# Reading a minibinder interface, one mutant at a time

The target is a thiol-disulfide oxidoreductase from Chloroflexota.

Target sequence: MSLHLNAPIPSLEGATQWINAEPDLTEIKGKPVLIYFWAVSCQVCHANMSKLQSWREERIPNGLKMISIHCPRMKTDTDIEKVKAAVEKFGIVEPCAVDNMHKIKKAFENEIWPAYFLFDKDGKLKRRTAGNNGIAMLVPLLKDMFD

Starting minibinder sequence: DKIIKKILKILFYIVSSIHEKIHDIADDIKSYFYNKRHYRNFNNDDDEDYDDYDEDDDDFISKFFKFIDKFMKRVDRIFERLEEILLRLILRLA

Here is the predicted structure of the unmutated complex.
């Protein structure tokens, strides 16, 4: 079943490894958190990385926490060297889970690439969006949270 | 031998690219129905909607996603076998 609104942040345990260090859960308390799923094979995900870069530059200084979840949708997506190269290419500096065993995917009940989960400062899911327009659909909520 | 290896690498690239595109299409289709479900045109007012369209839409969307997932599992099986065969052939010529 799909993760419902106001659900708490699901478990982030079970990643094969973390790139850019594991997130510090004490630092995300009291802060809005964007958690997003992508894969190396996903061209729509790649096309939307520049939009995420705008958010890194603008909203992280204002308290937004971001967590990246690389989640394979094809066997070739499990190649850690490809994932690391893409993390560098897209300027992903936030913690990035490598979810090769799909443990995080299952906890979030995610079935779509890309997918975006925006949690409020109380750790409650406020919106989940997907696909090419997923980031744009979050803009009004982000403005409401910060502006 | 050198030419055959190049041809096999090109075939592997083409097969992998088609595999990726099929996933992109499947995800795009899913995202359309997913976003339609979560972005109602309308207001938060207490409407007198007697049918819970969310329940009917959820059931249909859930069945549709399961159908797509079953289809994609078959696609993955076929493409992964073909990709594996091509990689084995390329390695034998190395």
């Amino acid at each position: 079943m799909s993760l419902h609104l106001n659900a708490p942040i699901p478990s982030l345990e079970g990643a094969t490894q973390w790139i850019n260090a594991e997130p510090d859960l004490t630092e995300i308390k009291g802060k809005p958190v964007l958690i997003y799923f992508w894969a190396v094979s996903c061209q729509v995900c790649h096309a939307n990385m520049s939009k995420l870069q705008s958010w890194r530059e603008e909203r992280i200084p204002n308290g937004l926490k971001m967590i990246s979840i690389h989640c394979p949708r094809m066997k070739t997506d499990t190649d850690i060297e490809k994932v690391k190269a893409a993390v560098e290419k897209f300027g992903i500096v936030e913690p990035c889970a490598v979810d090769n065993m799909h443990k995080i995917k299952k906890a979030f009940e995610n079935e779509i690439w890309p997918a975006y989960f925006l949690f409020d400062k109380d750790g409650k899911l406020k919106r989940r969006t997907a696909g090419n327009n997923g980031i744009a659909m979050l803009v009004p909520l982000l403005k409401d949270m910060f502006d | 031998d050198k030419i055959i290896k190049k041809i096999l690498k090109i075939l592997f690239y083409i097969v992998s690219s088609i595999h990726e595109k099929i996933h992109d299409i499947a995800d795009d289709i899913k995202s359309y129905f997913y976003n339609k479900r979560h972005y109602r045109n309308f207001n938060n007012d207490d409407d007198e909607d007697y049918d819970d369209y969310d329940e009917d839409d959820d059931d249909f969307i859930s069945k549709f996603f399961k159908f797509i997932d079953k289809f994609m599992k078959r696609v993955d099986r076929i493409f992964e076998r073909l990709e594996e065969i091509l990689l084995r052939l390329i390695l034998r010529l190395a």

Everything here is computed, not measured: the structures are models, and each verdict on binding comes from a structure prediction model's view of the interface, not from an assay.

## H19I/D24L/Y34N/D69N

The first mutant changes three residues on the binder's helix 1 and one on helix 2. In the starting design, the first incumbent, His19 rests against target Met74, Asp24 forms a salt bridge with target Arg73, and Tyr34 covers Ile112, Arg128, Thr129 and Ala130 while hydrogen-bonding to Arg128. Asp69, on helix 2, sits near target Glu111, a like charge. What consequence do these mutations have for binding?

Binding is predicted to become much weaker, so the incumbent stays. The model finds no reliable placement for the mutant, leaving no new contacts to read. One likely factor is that Leu24 has no charge to offer Arg73, but four changes came together and none can be singled out.

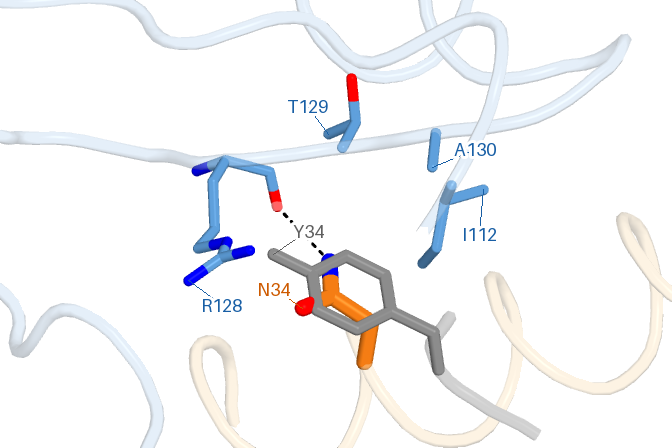
Y34N in close-up, with the old side chain gray, the new one orange, and target residues Ile112, Arg128, Thr129 and Ala130 blue. Only one of the repeated predictions is pictured each time, with dashes for its possible hydrogen bonds; a bond that most other predictions lack is treated as absent in the text.

## D24W/D76K

Asp24 changes again, this time to a large aromatic. Asp76, on helix 2, makes only slight contact with target Arg73 and becomes a lysine. Is binding impaired?

Yes, and by a large margin in the prediction; the incumbent is kept. Again the modelled pose is too uncertain to interpret. Both mutations remove negative charge near the positive Arg73, which probably hurts, though their shares can't be separated.

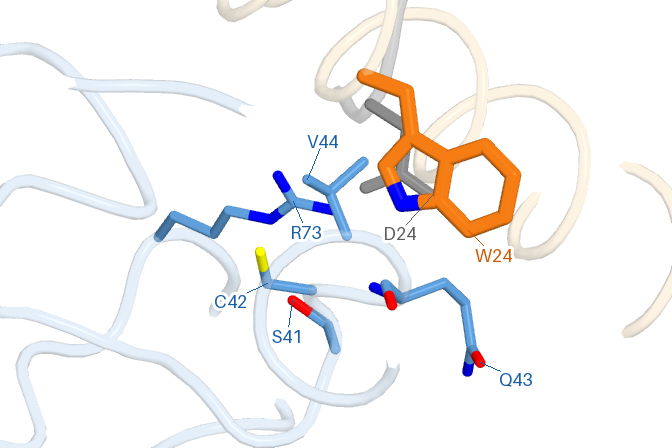
D24W in close-up, with target residues Ser41, Cys42, Gln43, Val44 and Arg73.

## E20G/D24Y/Y34N/F65Y

In the incumbent, Glu20 lies against target Ser41 and Met74, and its backbone hydrogen-bonds to Arg73. Asp24 and Tyr34 play the roles already described, and Phe65 on helix 2 touches Ile112. Up, down or flat: how does this mutant affect binding?

Down, and far down, by prediction. The incumbent survives, and there is no dependable pose to inspect. Asn34 is smaller than tyrosine and not aromatic, so it probably covers less of the target, but this is one of four simultaneous changes.

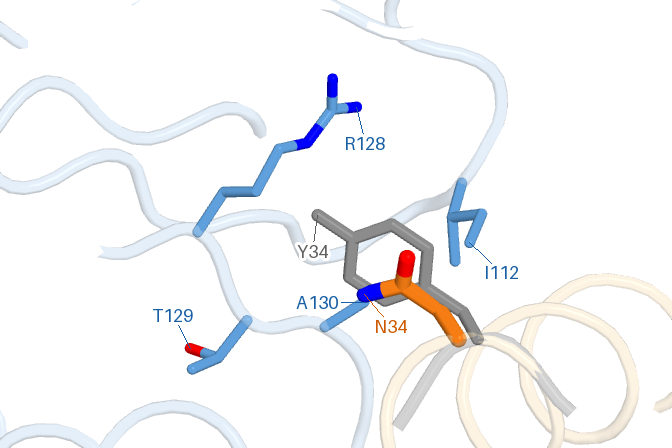
Y34N laid onto the earlier design's pose, with target residues Ile112, Arg128, Thr129 and Ala130.

## K30F/Y34H/Y39F/F65Y

Lys30's side chain hydrogen-bonds to the backbone of target Glu111 and touches Ile112. Tyr39, further along helix 1, meets target Met137. Tyr34 and Phe65 change too. Would you expect the complex to be destabilised?

Yes, the prediction is a less stable complex, and the incumbent remains. Phe30 keeps Ile112 but cannot replace the lysine's hydrogen bond, a plausible part of the loss. His34 keeps only Ile112 and Arg128, Phe39 has no lasting target contact, and Tyr65 shifts to target Met1.

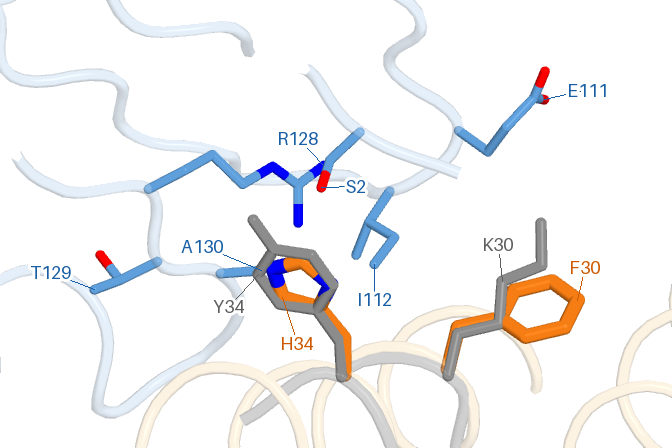
Y34H and K30F in close-up, with target residues Ser2, Glu111, Ile112, Arg128, Thr129 and Ala130.

## H23N/D24E

This is a gentler pair. His23 touches target Arg73 and Met74; asparagine is smaller but still polar. At position 24, glutamate keeps aspartate's charge on a longer side chain. Does the mutant improve binding?

No, it is predicted to be much worse, and the incumbent holds. Yet Asn23 keeps both its neighbours, and Glu24 keeps the salt bridge while adding contacts with Cys42, Gln43 and Val44 and hydrogen bonds to the backbone of Gln43 and Val44. Glu20's backbone hydrogen bond to Arg73 disappears, but the contacts don't really explain so large a drop.

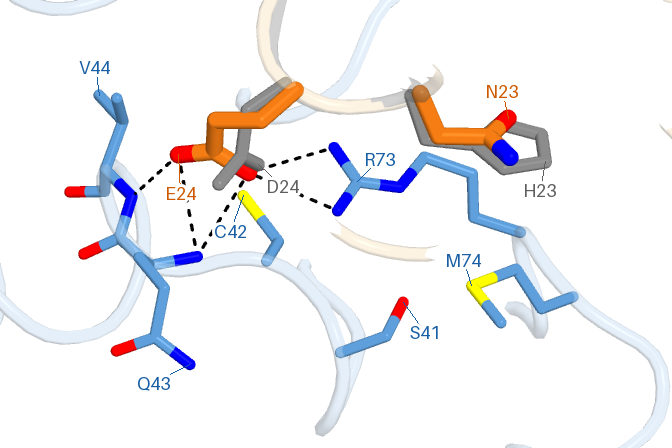
D24E and H23N in close-up, with target residues Ser41, Cys42, Gln43, Val44, Arg73 and Met74.

## D27S/D69E

Asp27, one helical turn beyond Asp24, also forms a salt bridge with target Arg73 and rests on Trp113. It becomes serine, while Asp69 becomes glutamate, keeping its charge near Glu111. What consequence follows for binding?

Binding is predicted to weaken, so the incumbent stands. Ser27 only grazes Arg73, Ile112 and Trp113; being short and uncharged, it probably cannot replace what aspartate offered. Glu69 still faces a like charge, and Tyr34 and Phe65 lose contacts with Ala130 and Ile112.

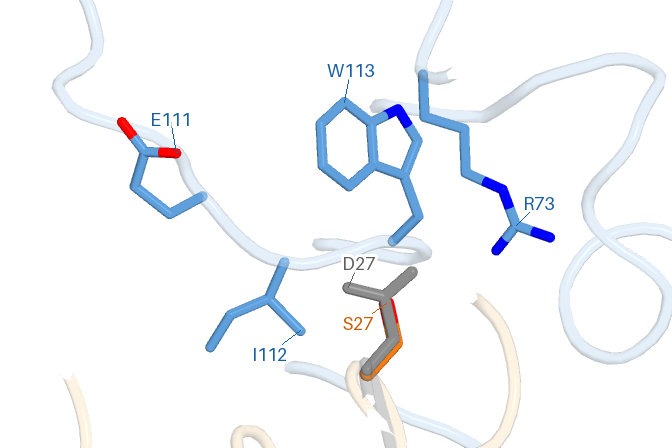
D27S in close-up, with target residues Arg73, Glu111, Ile112 and Trp113.

## E20M/F65P

Glu20 becomes an uncharged methionine, and Phe65, which touches Ile112, becomes proline. Is binding impaired?

No, it is predicted to be preserved, with no gain to unseat the incumbent. Met20 keeps Ser41, Met74 and the backbone hydrogen bond to Arg73, so the charge at 20 seems dispensable here. Pro65 loses steady contact with the target, at no visible cost in this pairing.

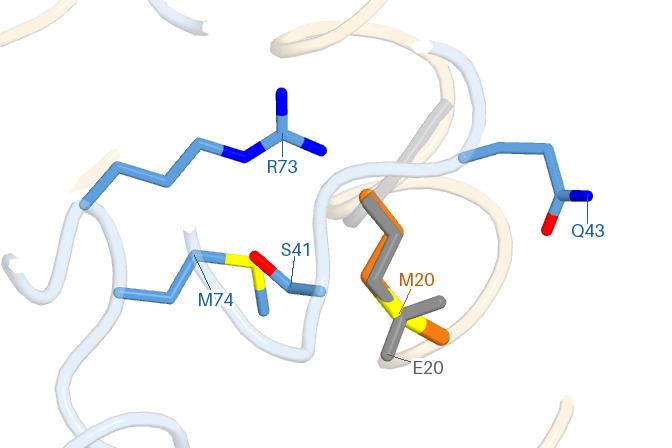
E20M in close-up, with target residues Ser41, Gln43, Arg73 and Met74.

## E20L/D24E/D27M/Y39W

All four positions are familiar: Glu20 beside Ser41 and Met74, Asp24 and Asp27 paired with Arg73, and Tyr39 against Met137. Up, down or flat?

Down, steeply, in the model's estimate; the incumbent is unchanged. No trustworthy pose emerges. Met27 gives up a charge that faced Arg73, a likely contributor, but the mutant does not isolate it.

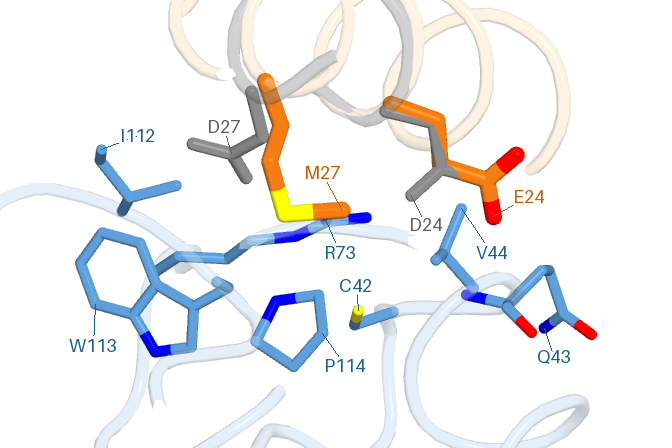
D27M and D24E laid onto the earlier design's pose, with target residues Cys42, Gln43, Val44, Arg73, Ile112, Trp113 and Pro114.

## E20Q/D27Y/K30N/R37Q

Here Asp27 becomes a bulky aromatic, and Lys30, with its hydrogen bond to the backbone of Glu111, becomes a shorter asparagine. Glu20 loses its charge, as does Arg37, which only brushes target Ser2. Would you expect destabilisation?

Yes, the complex is predicted to be strongly destabilised, and the incumbent stays. The mutant's placement is unclear. Tyr27 cannot form aspartate's salt bridge with Arg73, which may be part of the problem.

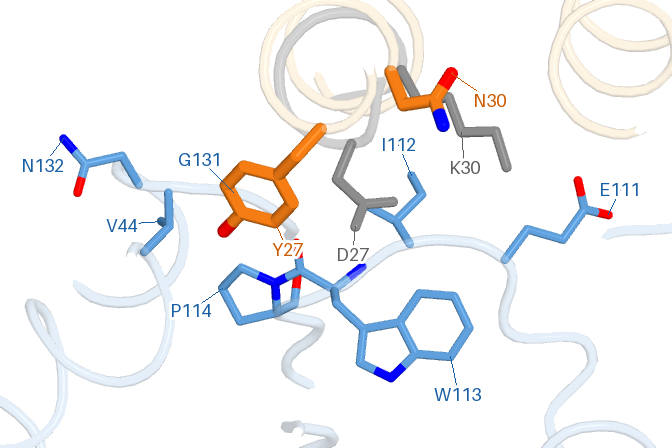
D27Y and K30N laid onto the earlier design's pose, with target residues Val44, Glu111, Ile112, Trp113, Pro114, Gly131 and Asn132.

## Y34H/R37L/Y39F/F65I

Y34H and Y39F return, now with Lys30 intact. Arg37 and Phe65, both light contributors, become leucine and isoleucine. Does this mutant improve binding?

No, it is predicted to be roughly neutral, and the incumbent remains. His34 keeps Ile112, Arg128 and Thr129, perhaps because it is still aromatic and polar. The other three new residues hold no steady target contact. Elsewhere, Asp24 reaches Gln43 and Asp27 hydrogen-bonds to the backbone of Trp113.

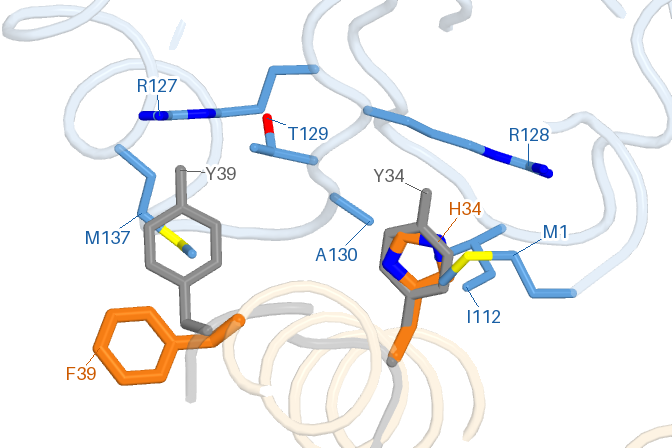
Y34H and Y39F in close-up, with target residues Met1, Ile112, Arg127, Arg128, Thr129, Ala130 and Met137.

## S31A/E80D

Ser31, on helix 1, sits against target Ala130. Glu80, on helix 2, touches target Lys75. Both mutations trim the side chain, and E80D keeps the charge. What consequence do they have?

Binding is predicted to become stronger, and this mutant becomes the new incumbent. Ala31 still meets Ala130 and Asp80 still meets Lys75, while Tyr34 loses Ala130. A nonpolar alanine may suit nonpolar Ala130 better than serine, but the contact list doesn't show where the gain arises.

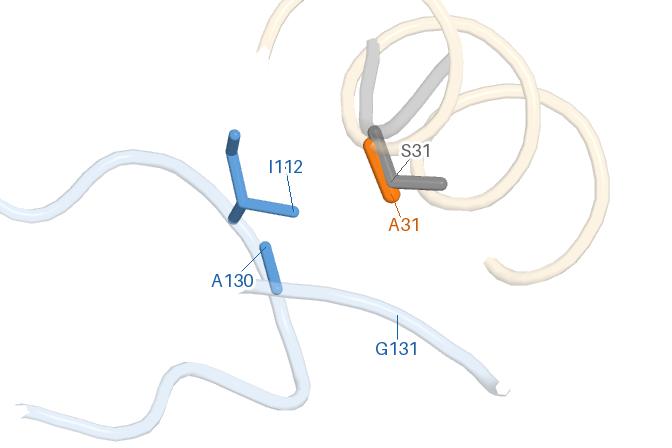
S31A in close-up, with target residues Ile112, Ala130 and Gly131.

## H19F/D27Q

Working from the new incumbent, His19 at Met74 becomes phenylalanine, and Asp27 becomes its uncharged, longer relative glutamine. Is binding impaired?

Yes, severely, according to the prediction; the S31A/E80D design stays. Gln27 keeps Trp113 and hydrogen-bonds to its backbone, but the salt bridge with Arg73 is gone, a likely cost. Phe19 hardly meets Met74, and His23 loses a hydrogen bond to Arg73's backbone. Small gains by Asp24, Tyr34 and His38 don't compensate.

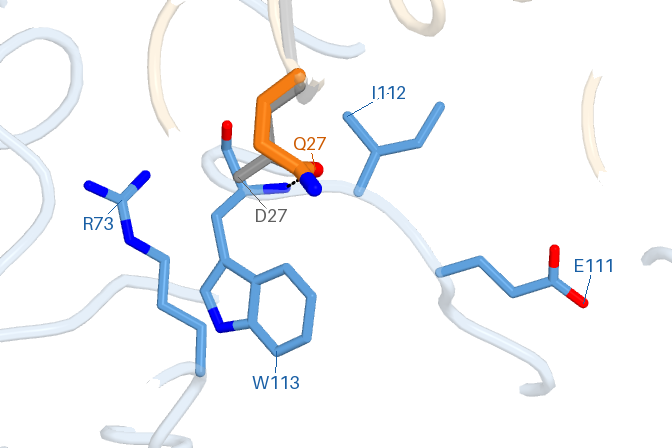
D27Q in close-up, with target residues Arg73, Glu111, Ile112 and Trp113.

## E20Q/D27N/K30Q/N35D

Asn35, whose side chain hydrogen-bonds to the backbone of Ala130 and which also touches Met137, gains a charge. Glu20, Asp27 and Lys30 each lose one. Up, down or flat?

Down, by a wide margin in the prediction, and the incumbent persists. Gln20 even adds a hydrogen bond to Gln43. But Asn27 lacks the salt bridge, Gln30 lacks the hydrogen bond to Glu111, and Asp35 lacks the one to Ala130. Losing these polar links together plausibly explains the fall.

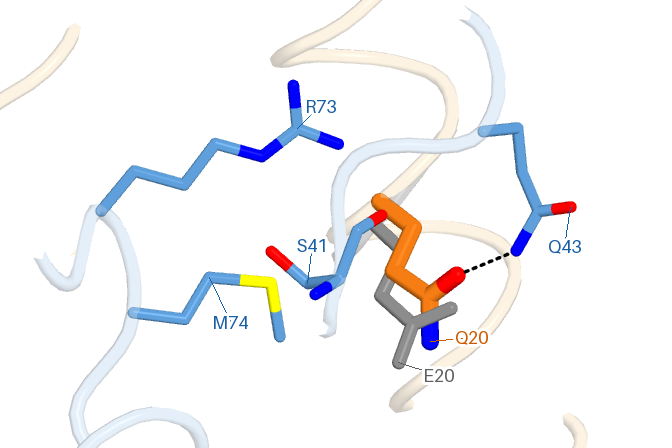
E20Q in close-up, with target residues Ser41, Gln43, Arg73 and Met74.

## R37M/F65Y

Arg37 has no steady target contact in this incumbent, and Phe65 touches Ile112. Would you expect these mutations to destabilise the complex?

No, predicted stability stays about the same, and the incumbent is retained. Met37 is as idle as the arginine was, and Tyr65, still aromatic, keeps Ile112.

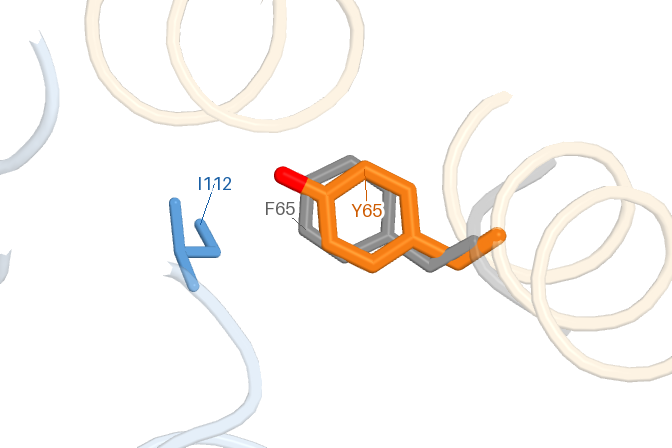
F65Y in close-up, with target residue Ile112.

## D24M/D80E

Asp24 now hydrogen-bonds to the backbone of Gln43 as well as pairing with Arg73. It becomes methionine, while Asp80 at Lys75 reverts to glutamate. Does this improve binding?

No, it is predicted to make binding much worse, so the incumbent stays. No pose is clear enough to read. Methionine cannot provide a charge for Arg73, the likelier culprit, though the reversion at 80 is not ruled out.

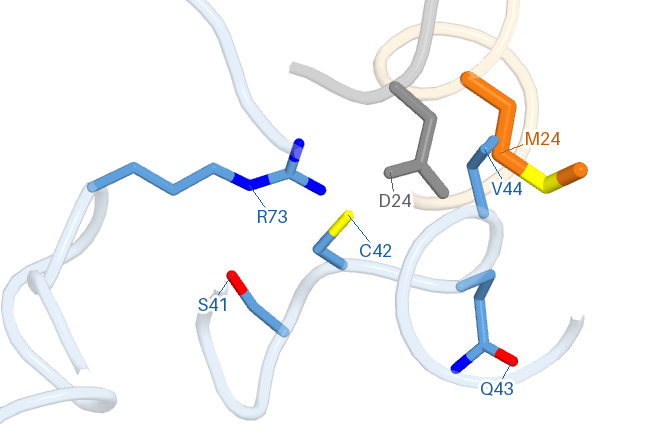
D24M in close-up, with target residues Ser41, Cys42, Gln43, Val44 and Arg73.

## S16T/H38W/Y39E/E83R

His38 has no steady target contact, and Tyr39 touches Met137. Ser16 and Glu83 lie at the margin, the first near Met74, the second near Met74 and Thr76. What consequence does the mutant have?

Binding is predicted to become stronger, and this mutant takes over as the incumbent. Trp38 now covers target Ser2, Leu3 and Arg128, and its large aromatic surface probably helps. Glu39 leaves Met137 and lies loosely near Arg127; Thr16 and Arg83 change little. Phe42 gains His4, though Phe65 loses Ile112.

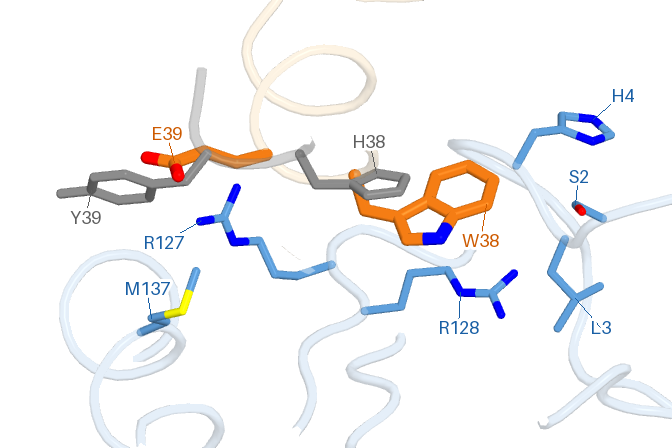
H38W and Y39E in close-up, with target residues Ser2, Leu3, His4, Arg127, Arg128 and Met137.

## The final design

The best design overall is this last one, carrying S31A/E80D and S16T/H38W/Y39E/E83R. It is predicted to bind better than the start.

Final minibinder sequence: DKIIKKILKILFYIVTSIHEKIHDIADDIKAYFYNKRWERNFNNDDDEDYDDYDEDDDDFISKFFKFIDKFMKRVDRIFDRLREILLRLILRLA

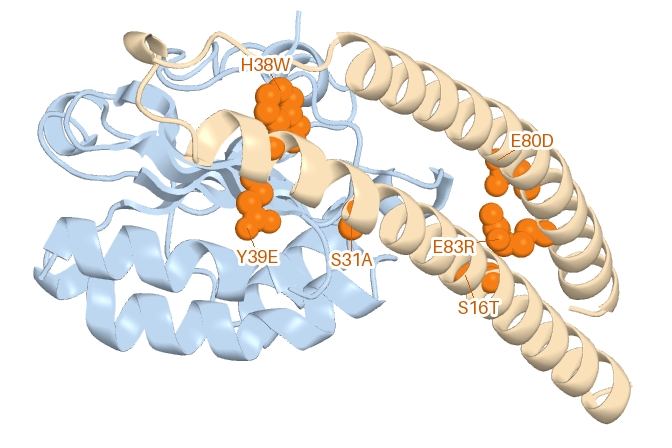
The whole final complex, target pale blue and binder pale orange, with side chains that differ from the start as orange spheres.

## What this target wants from a binder

The predictions favor a helix 1 that presents negative charge to target Arg73. Keep aspartate at 24 and 27: every mutant that changes either one is predicted to be worse, usually much worse. Even glutamate at 24 fails in both its trials, so charge alone may not suffice. Each of these trials changed other residues too, so the evidence is consistent rather than clean.

Lysine at 30 also looks worth keeping for its link to Glu111's backbone; phenylalanine, asparagine and glutamine all appear only in weaker mutants. Asparagine at 35 makes a similar link to Ala130, but its only test came in a crowded mutant. At 34, favor an aromatic, polar side chain: tyrosine serves well, histidine is tolerated in one of two combinations, and asparagine appears only in large losses.

Position 20 can accept methionine, and 65 accepts several replacements, so neither seems to need its original side chain. At 38, a large aromatic that reaches Ser2, Leu3 and Arg128 looks promising, and a small alanine at 31 fits beside Ala130, though both arrived with other mutations. Above all, avoid trading the aspartates facing Arg73 for neutral or bulky residues.